# Antibody Fv variants against ribosomal silencing factor RsfS

The target is ribosomal silencing factor RsfS from Chloroflexota: MWYHSFRPVSNRARRALLDSETLAQRAVDVLSDRKALDIALIDISKNATFTDYFVIATAQSPLQFNALAEYLESDLGPEGVDLRHKEGTPDSGWMLLDFGDIIVHIFSPEQRQYYRLEDLWGRTSPVVRFAD

The starting Fv, numbered sequentially along its heavy (H:) and light (L:) chains: VH: QVQLVQSGAEVKKPGASVKVSCKASGYTFIAFMMHWVRQAPGQGLEWMGWIFPGLNSTNYAQKVQGRVTMTADTSTSTAYMDLRSLRSDDTAVYYCARLVPGLGMAVWGQGTTVTVSS VL: DIVMTQTPLSLSVTPGQPASISCKSSQSLVSSLGNTYLYWYLQKPGQPPQLLIYEASKRASGVPDRFSGSGSGTDFTLKISRVEAEDVGIYYCMQDLGLTATFGQGTKVEIK

Every structure and outcome here is computed, and none rests on a measurement.

## L:Ser31Asn and L:Tyr37Thr

The first mutant combines L:Ser31Asn and L:Tyr37Thr in CDR-L1, and predicted binding is improved. Both original side chains hydrogen-bond to target Glu110, and neither replacement does. L:Thr37 still lies against target Tyr114, which L:Asn31 only grazes, while CDR-H2 picks up contacts with target Asn47. This mutant alone cannot separate the two edits. Both are kept in the parent, the best design so far.

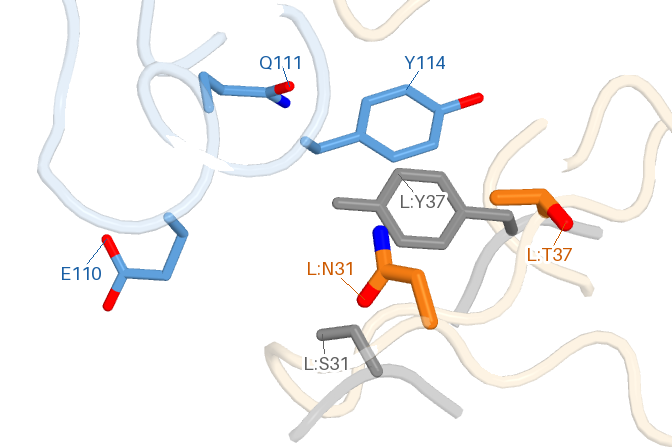
L:Ser31Asn and L:Tyr37Thr, with old side chains in gray, new ones in orange, and target Glu110, Gln111 and Tyr114 in blue. Throughout, dashed lines are the polar contacts of just the one model drawn; the text follows the consensus of the predictions, so the two can differ.

## H:Pro101Thr

H:Pro101Thr is predicted to diminish binding sharply. In the parent, this CDR-H3 proline rests against target Trp94 and Tyr115, whereas the mutant cannot be placed reliably. Proline probably offers both a nonpolar ring for these aromatics and a restraint on the loop, so it would be hard to replace with threonine.

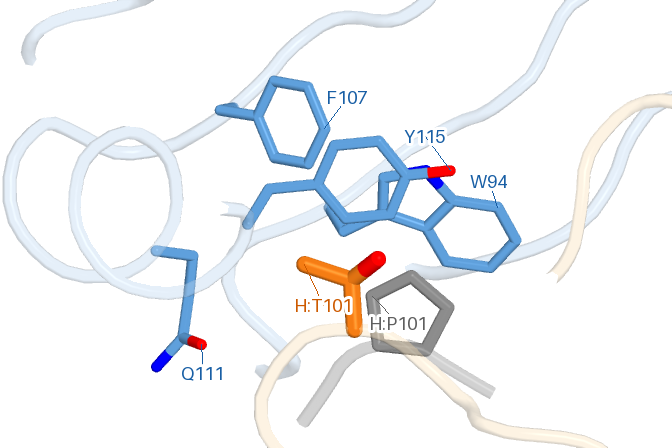
H:Pro101Thr beside target Trp94, Phe107 and Tyr115.

## H:Ala31Val

H:Ala31Val comes out far behind in the prediction. The CDR-H1 alanine sits just within reach of target Phe54, Leu96, Ile103 and His105. That largely hydrophobic patch might seem to welcome valine, but no dependable pose results, suggesting too little room for a branched side chain.

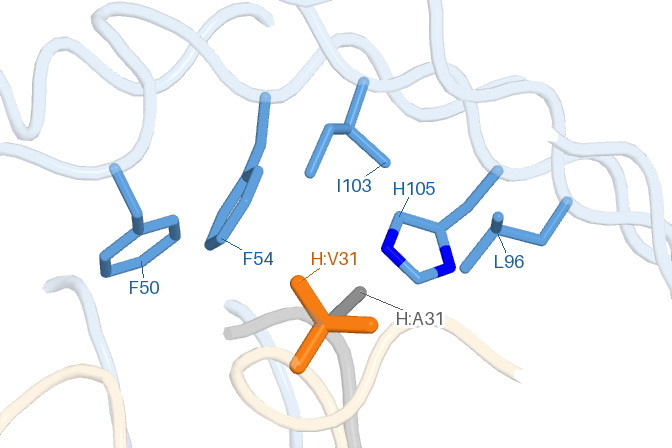
H:Ala31Val among target Phe54, Leu96, Ile103 and His105.

## H:Ala31Gln and H:Pro101Val

With H:Ala31Gln and H:Pro101Val together, predicted binding is greatly reduced. The binding geometry becomes uncertain. Glutamine brings a long polar side chain to a mostly nonpolar patch, and valine removes the proline ring from target Trp94 and Tyr115. Either edit, or both, could be responsible.

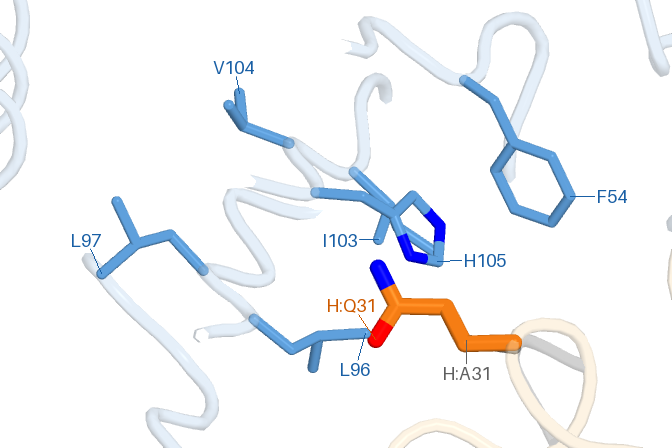
H:Ala31Gln, overlaid on the parent's pose, near target Phe54, Leu96, Ile103 and His105.

## H:Ala31Ile

H:Ala31Ile is expected to reduce affinity severely. Like valine, isoleucine leaves no trustworthy model of the complex. Both match the hydrophobic character of target Leu96 and Ile103, so size or shape is the likelier problem.

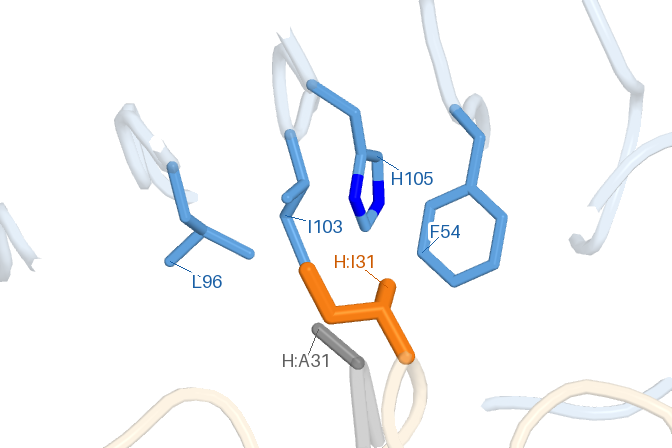
H:Ala31Ile, superimposed on the parent's pose, with target Phe54, Leu96, Ile103 and His105.

## H:Asn56Tyr

Predicted binding is reduced by H:Asn56Tyr in CDR-H2. Both side chains lie against target Asn47, and neighbouring H:Leu55 even gains contact with target Trp121, so the contacts do not explain the loss. A small amide may simply suit this polar loop better.

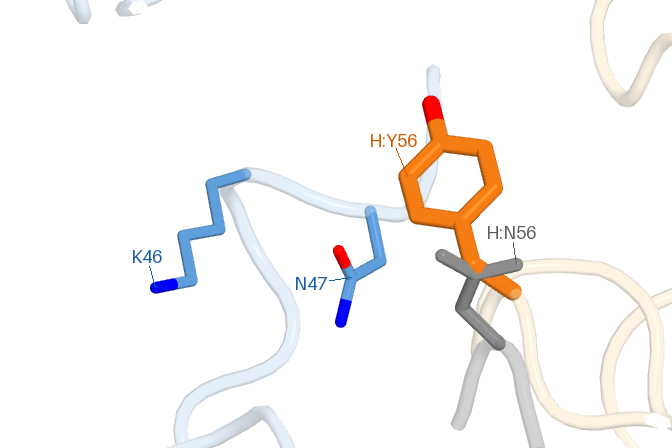
H:Asn56Tyr next to target Lys46 and Asn47.

## L:Thr37Tyr

L:Thr37Tyr restores the starting tyrosine and comes out ahead in the prediction, becoming the parent. The ring meets target Tyr114, as threonine does, without recovering the hydrogen bond to target Glu110. Nearby, L:Asp96 regains its backbone hydrogen bond to target Tyr114 and L:Leu99 closes against the same residue, so the larger ring may help organize this corner.

The new parent differs from the start only by L:Ser31Asn. That isolates the asparagine as favorable, although its faint contact does not reveal why.

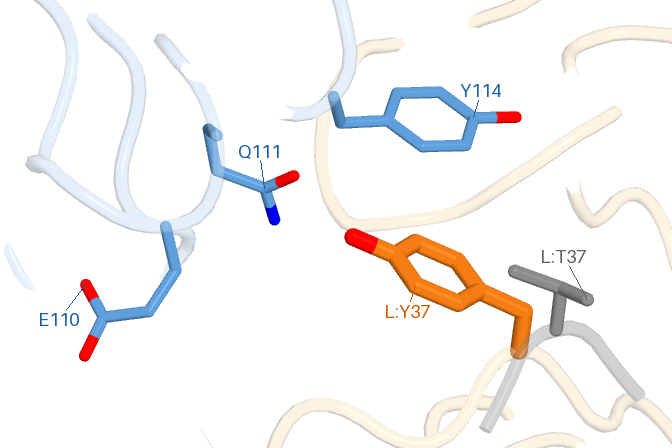
L:Thr37Tyr with target Glu110, Gln111 and Tyr114.

## H:Gly102Pro

H:Gly102Pro is predicted to boost binding and is carried forward. The glycine only skims target Ser92, Gln111 and Tyr115, whereas proline settles against Ser92. H:Phe52 and H:Leu55 also reach target Leu117, although H:Val100 leaves target Trp94 and some other contacts lapse. Besides adding surface, a second consecutive proline plausibly stiffens CDR-H3 in a shape that fits.

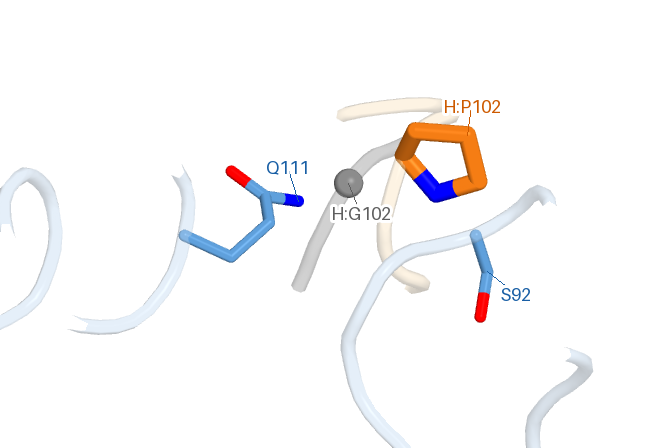
H:Gly102Pro beside target Ser92 and Gln111.

## L:Leu97Phe

The L:Leu97Phe mutant falls behind the new parent in the prediction. Leucine and phenylalanine alike make only glancing contact with target Tyr114. The bigger ring gains nothing at this CDR-L3 position, but the contacts show no clear cause for the penalty.

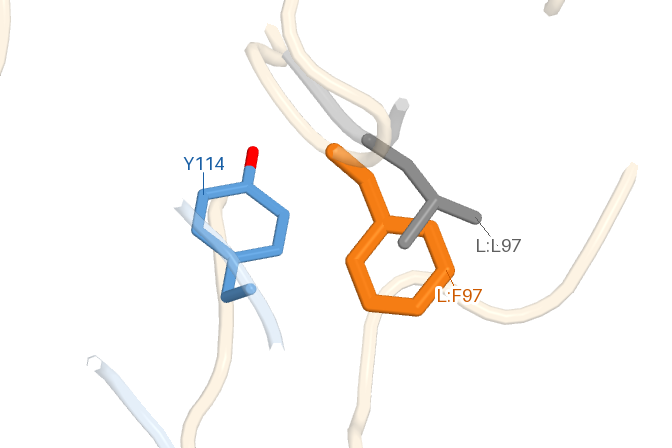
L:Leu97Phe near target Tyr114.

## H:Ala31Ile with H:Pro102 present

On the current parent, H:Ala31Ile again greatly reduces predicted binding. The alanine now sits directly against target Leu96, and the isoleucine mutant has no reliable pose. The intervening edits have apparently made no extra room here.

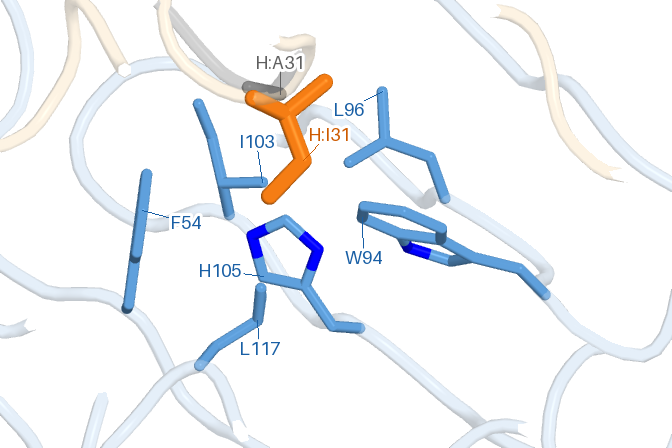
H:Ala31Ile, laid onto the parent's pose, amid target Phe54, Trp94, Leu96 and Ile103.

## H:Met33Glu and L:Ser32Asn

Pairing H:Met33Glu with L:Ser32Asn is expected to reduce affinity by a wide margin. In the parent, H:Met33 brushes target Tyr115 and Leu120, and L:Ser32 brushes target Gln113. The mutant's placement is too uncertain to interpret. Burying a carboxylate beside hydrophobic residues seems the more likely cost, but neither edit is tested alone.

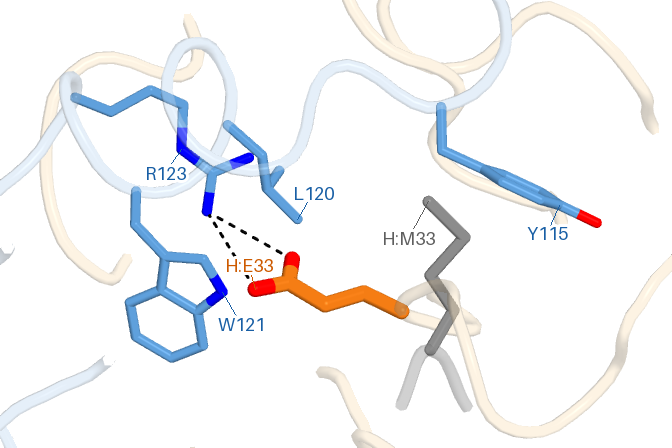
H:Met33Glu with target Tyr115, Leu120, Trp121 and Arg123.

## L:Leu99Ile

L:Leu99Ile is predicted to diminish binding. This CDR-L3 leucine spans target Tyr114, Tyr115 and Leu120, while isoleucine holds no consistent contact. The heavy chain's contacts also shift, with H:Thr28 and H:Ala31 losing target Leu96. Since the two side chains are isomers, the position of the branch probably matters more than hydrophobicity.

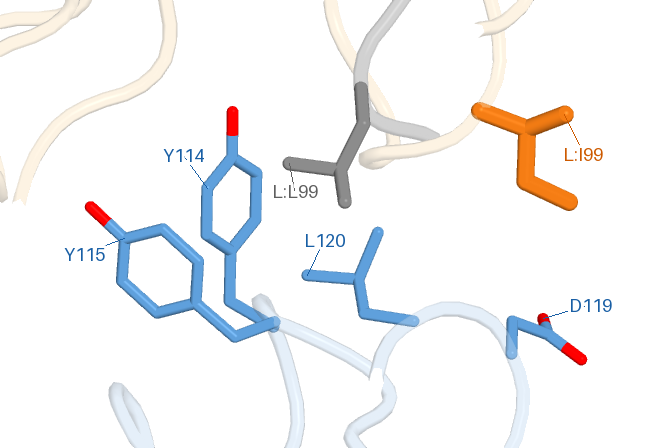
L:Leu99Ile beside target Tyr114, Tyr115 and Leu120.

## H:Thr28Leu

With H:Thr28Leu, predicted binding is much reduced. The CDR-H1 threonine hydrogen-bonds to target Asp98 while nestling against target Leu96 and Ile103. Leucine yields no convincing pose, perhaps because it adds bulk and has no hydroxyl to offer the carboxylate.

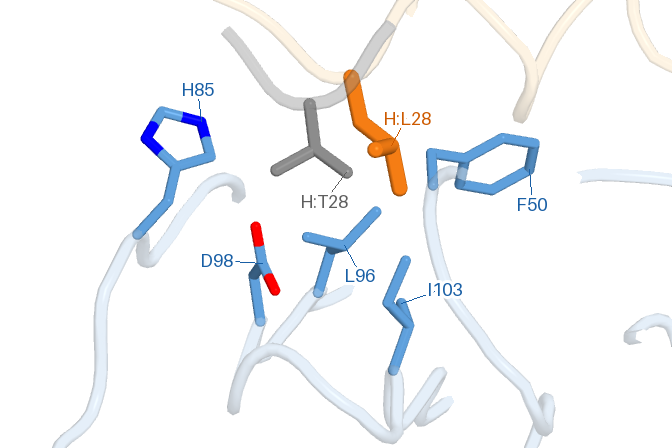
H:Thr28Leu near target His85, Leu96, Asp98 and Ile103.

## H:Thr28Ile

H:Thr28Ile also comes out far behind in the prediction. Isoleucine touches target His85 and Asp98, but loses the hydrogen bond and the contacts with target Leu96 and Ile103. It retains threonine's beta branch, so the two mutants together point to the hydroxyl, the compact size, or both.

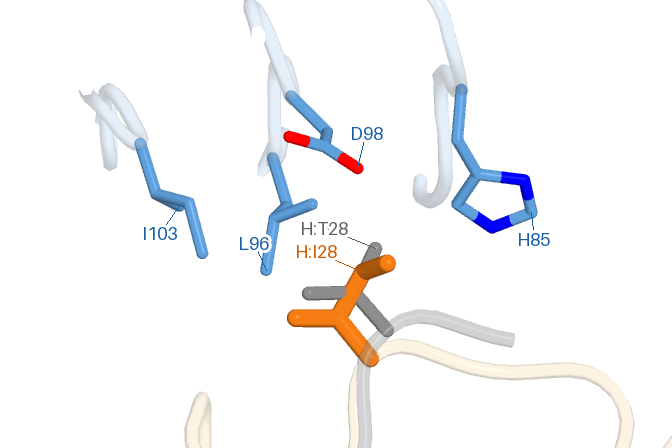
H:Thr28Ile with target His85, Leu96, Asp98 and Ile103.

## H:Met33Trp

H:Met33Trp is expected to reduce affinity. The indole presses against target Tyr115, Leu117 and Leu120, a surface that methionine hardly reaches. Other contacts rearrange, however: H:Thr28 and H:Ala31 lose target Leu96, and H:Leu55 loses target Leu117. The large ring may win its contacts at its neighbours' expense.

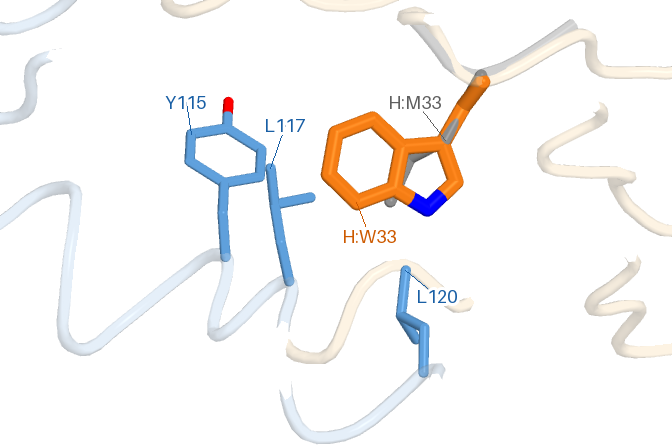
H:Met33Trp alongside target Tyr115, Leu117 and Leu120.

## H:Tyr27Ser

Predicted binding is reduced with H:Tyr27Ser. Neither side chain does more than graze target His85 and Glu87. H:Phe32, though, trades target Glu87 and Leu96 for His105 and Phe107, which suggests that the tyrosine supports the shape of CDR-H1.

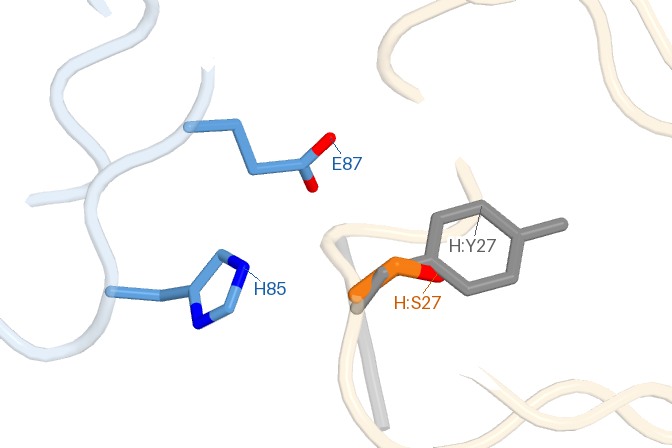
H:Tyr27Ser near target His85 and Glu87.

## The design with L:Ser31Asn and H:Gly102Pro

The best design overall carries L:Ser31Asn and H:Gly102Pro. It comes out far ahead of the start in the prediction, with a confidently modelled interface.

Its sequence is: VH: QVQLVQSGAEVKKPGASVKVSCKASGYTFIAFMMHWVRQAPGQGLEWMGWIFPGLNSTNYAQKVQGRVTMTADTSTSTAYMDLRSLRSDDTAVYYCARLVPPLGMAVWGQGTTVTVSS VL: DIVMTQTPLSLSVTPGQPASISCKSSQSLVNSLGNTYLYWYLQKPGQPPQLLIYEASKRASGVPDRFSGSGSGTDFTLKISRVEAEDVGIYYCMQDLGLTATFGQGTKVEIK

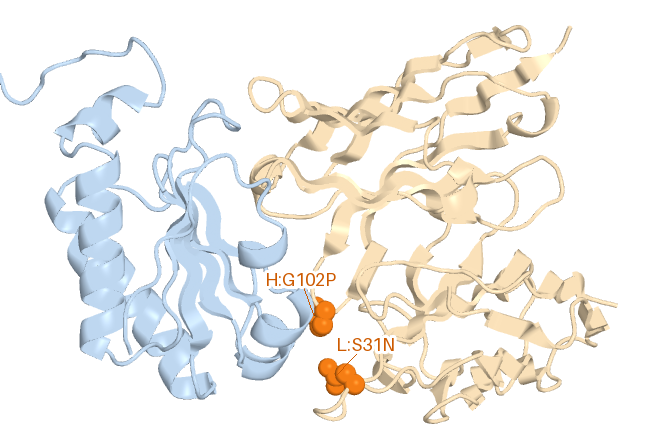
The whole final complex, with the target in pale blue, the binder in pale orange, and side chains that differ from the start as orange spheres.

## What RsfS wants from a binder

On the target's strands, the predictions favor a close-fitting CDR-H1: a compact hydrogen-bond donor at H:Thr28 for target Asp98, a very small side chain at H:Ala31, and an aromatic H:Phe32 against target Trp94 and Leu96. H:Arg98 adds a salt bridge to target Glu87. In CDR-H3 they favor rigid rings, with H:Pro101 on target Trp94 and H:Pro102 on target Ser92.

Hydrophobic H:Trp50, H:Phe52 and H:Leu55 between them cover target Phe54, Leu117, Leu120 and Trp121. Small polar residues meet the adjoining target loop, H:Asn56 at Asn47 and framework H:Thr74 and H:Ser75 at Thr49. Around the helix bearing target Tyr114 and Tyr115, the preferred design has aromatic L:Tyr37, an amide at L:Asn31, a backbone hydrogen bond from L:Asp96, and the particular shape of L:Leu99.

The predictions argue against enlarging H:Ala31, replacing H:Thr28 with larger aliphatic residues, and giving up H:Pro101 or H:Tyr27. They also disfavor bulky aromatics in place of H:Met33, H:Asn56 or L:Leu97, and possibly a negative charge in place of H:Met33. On this surface, a precise fit appears to count for more than added hydrophobic bulk.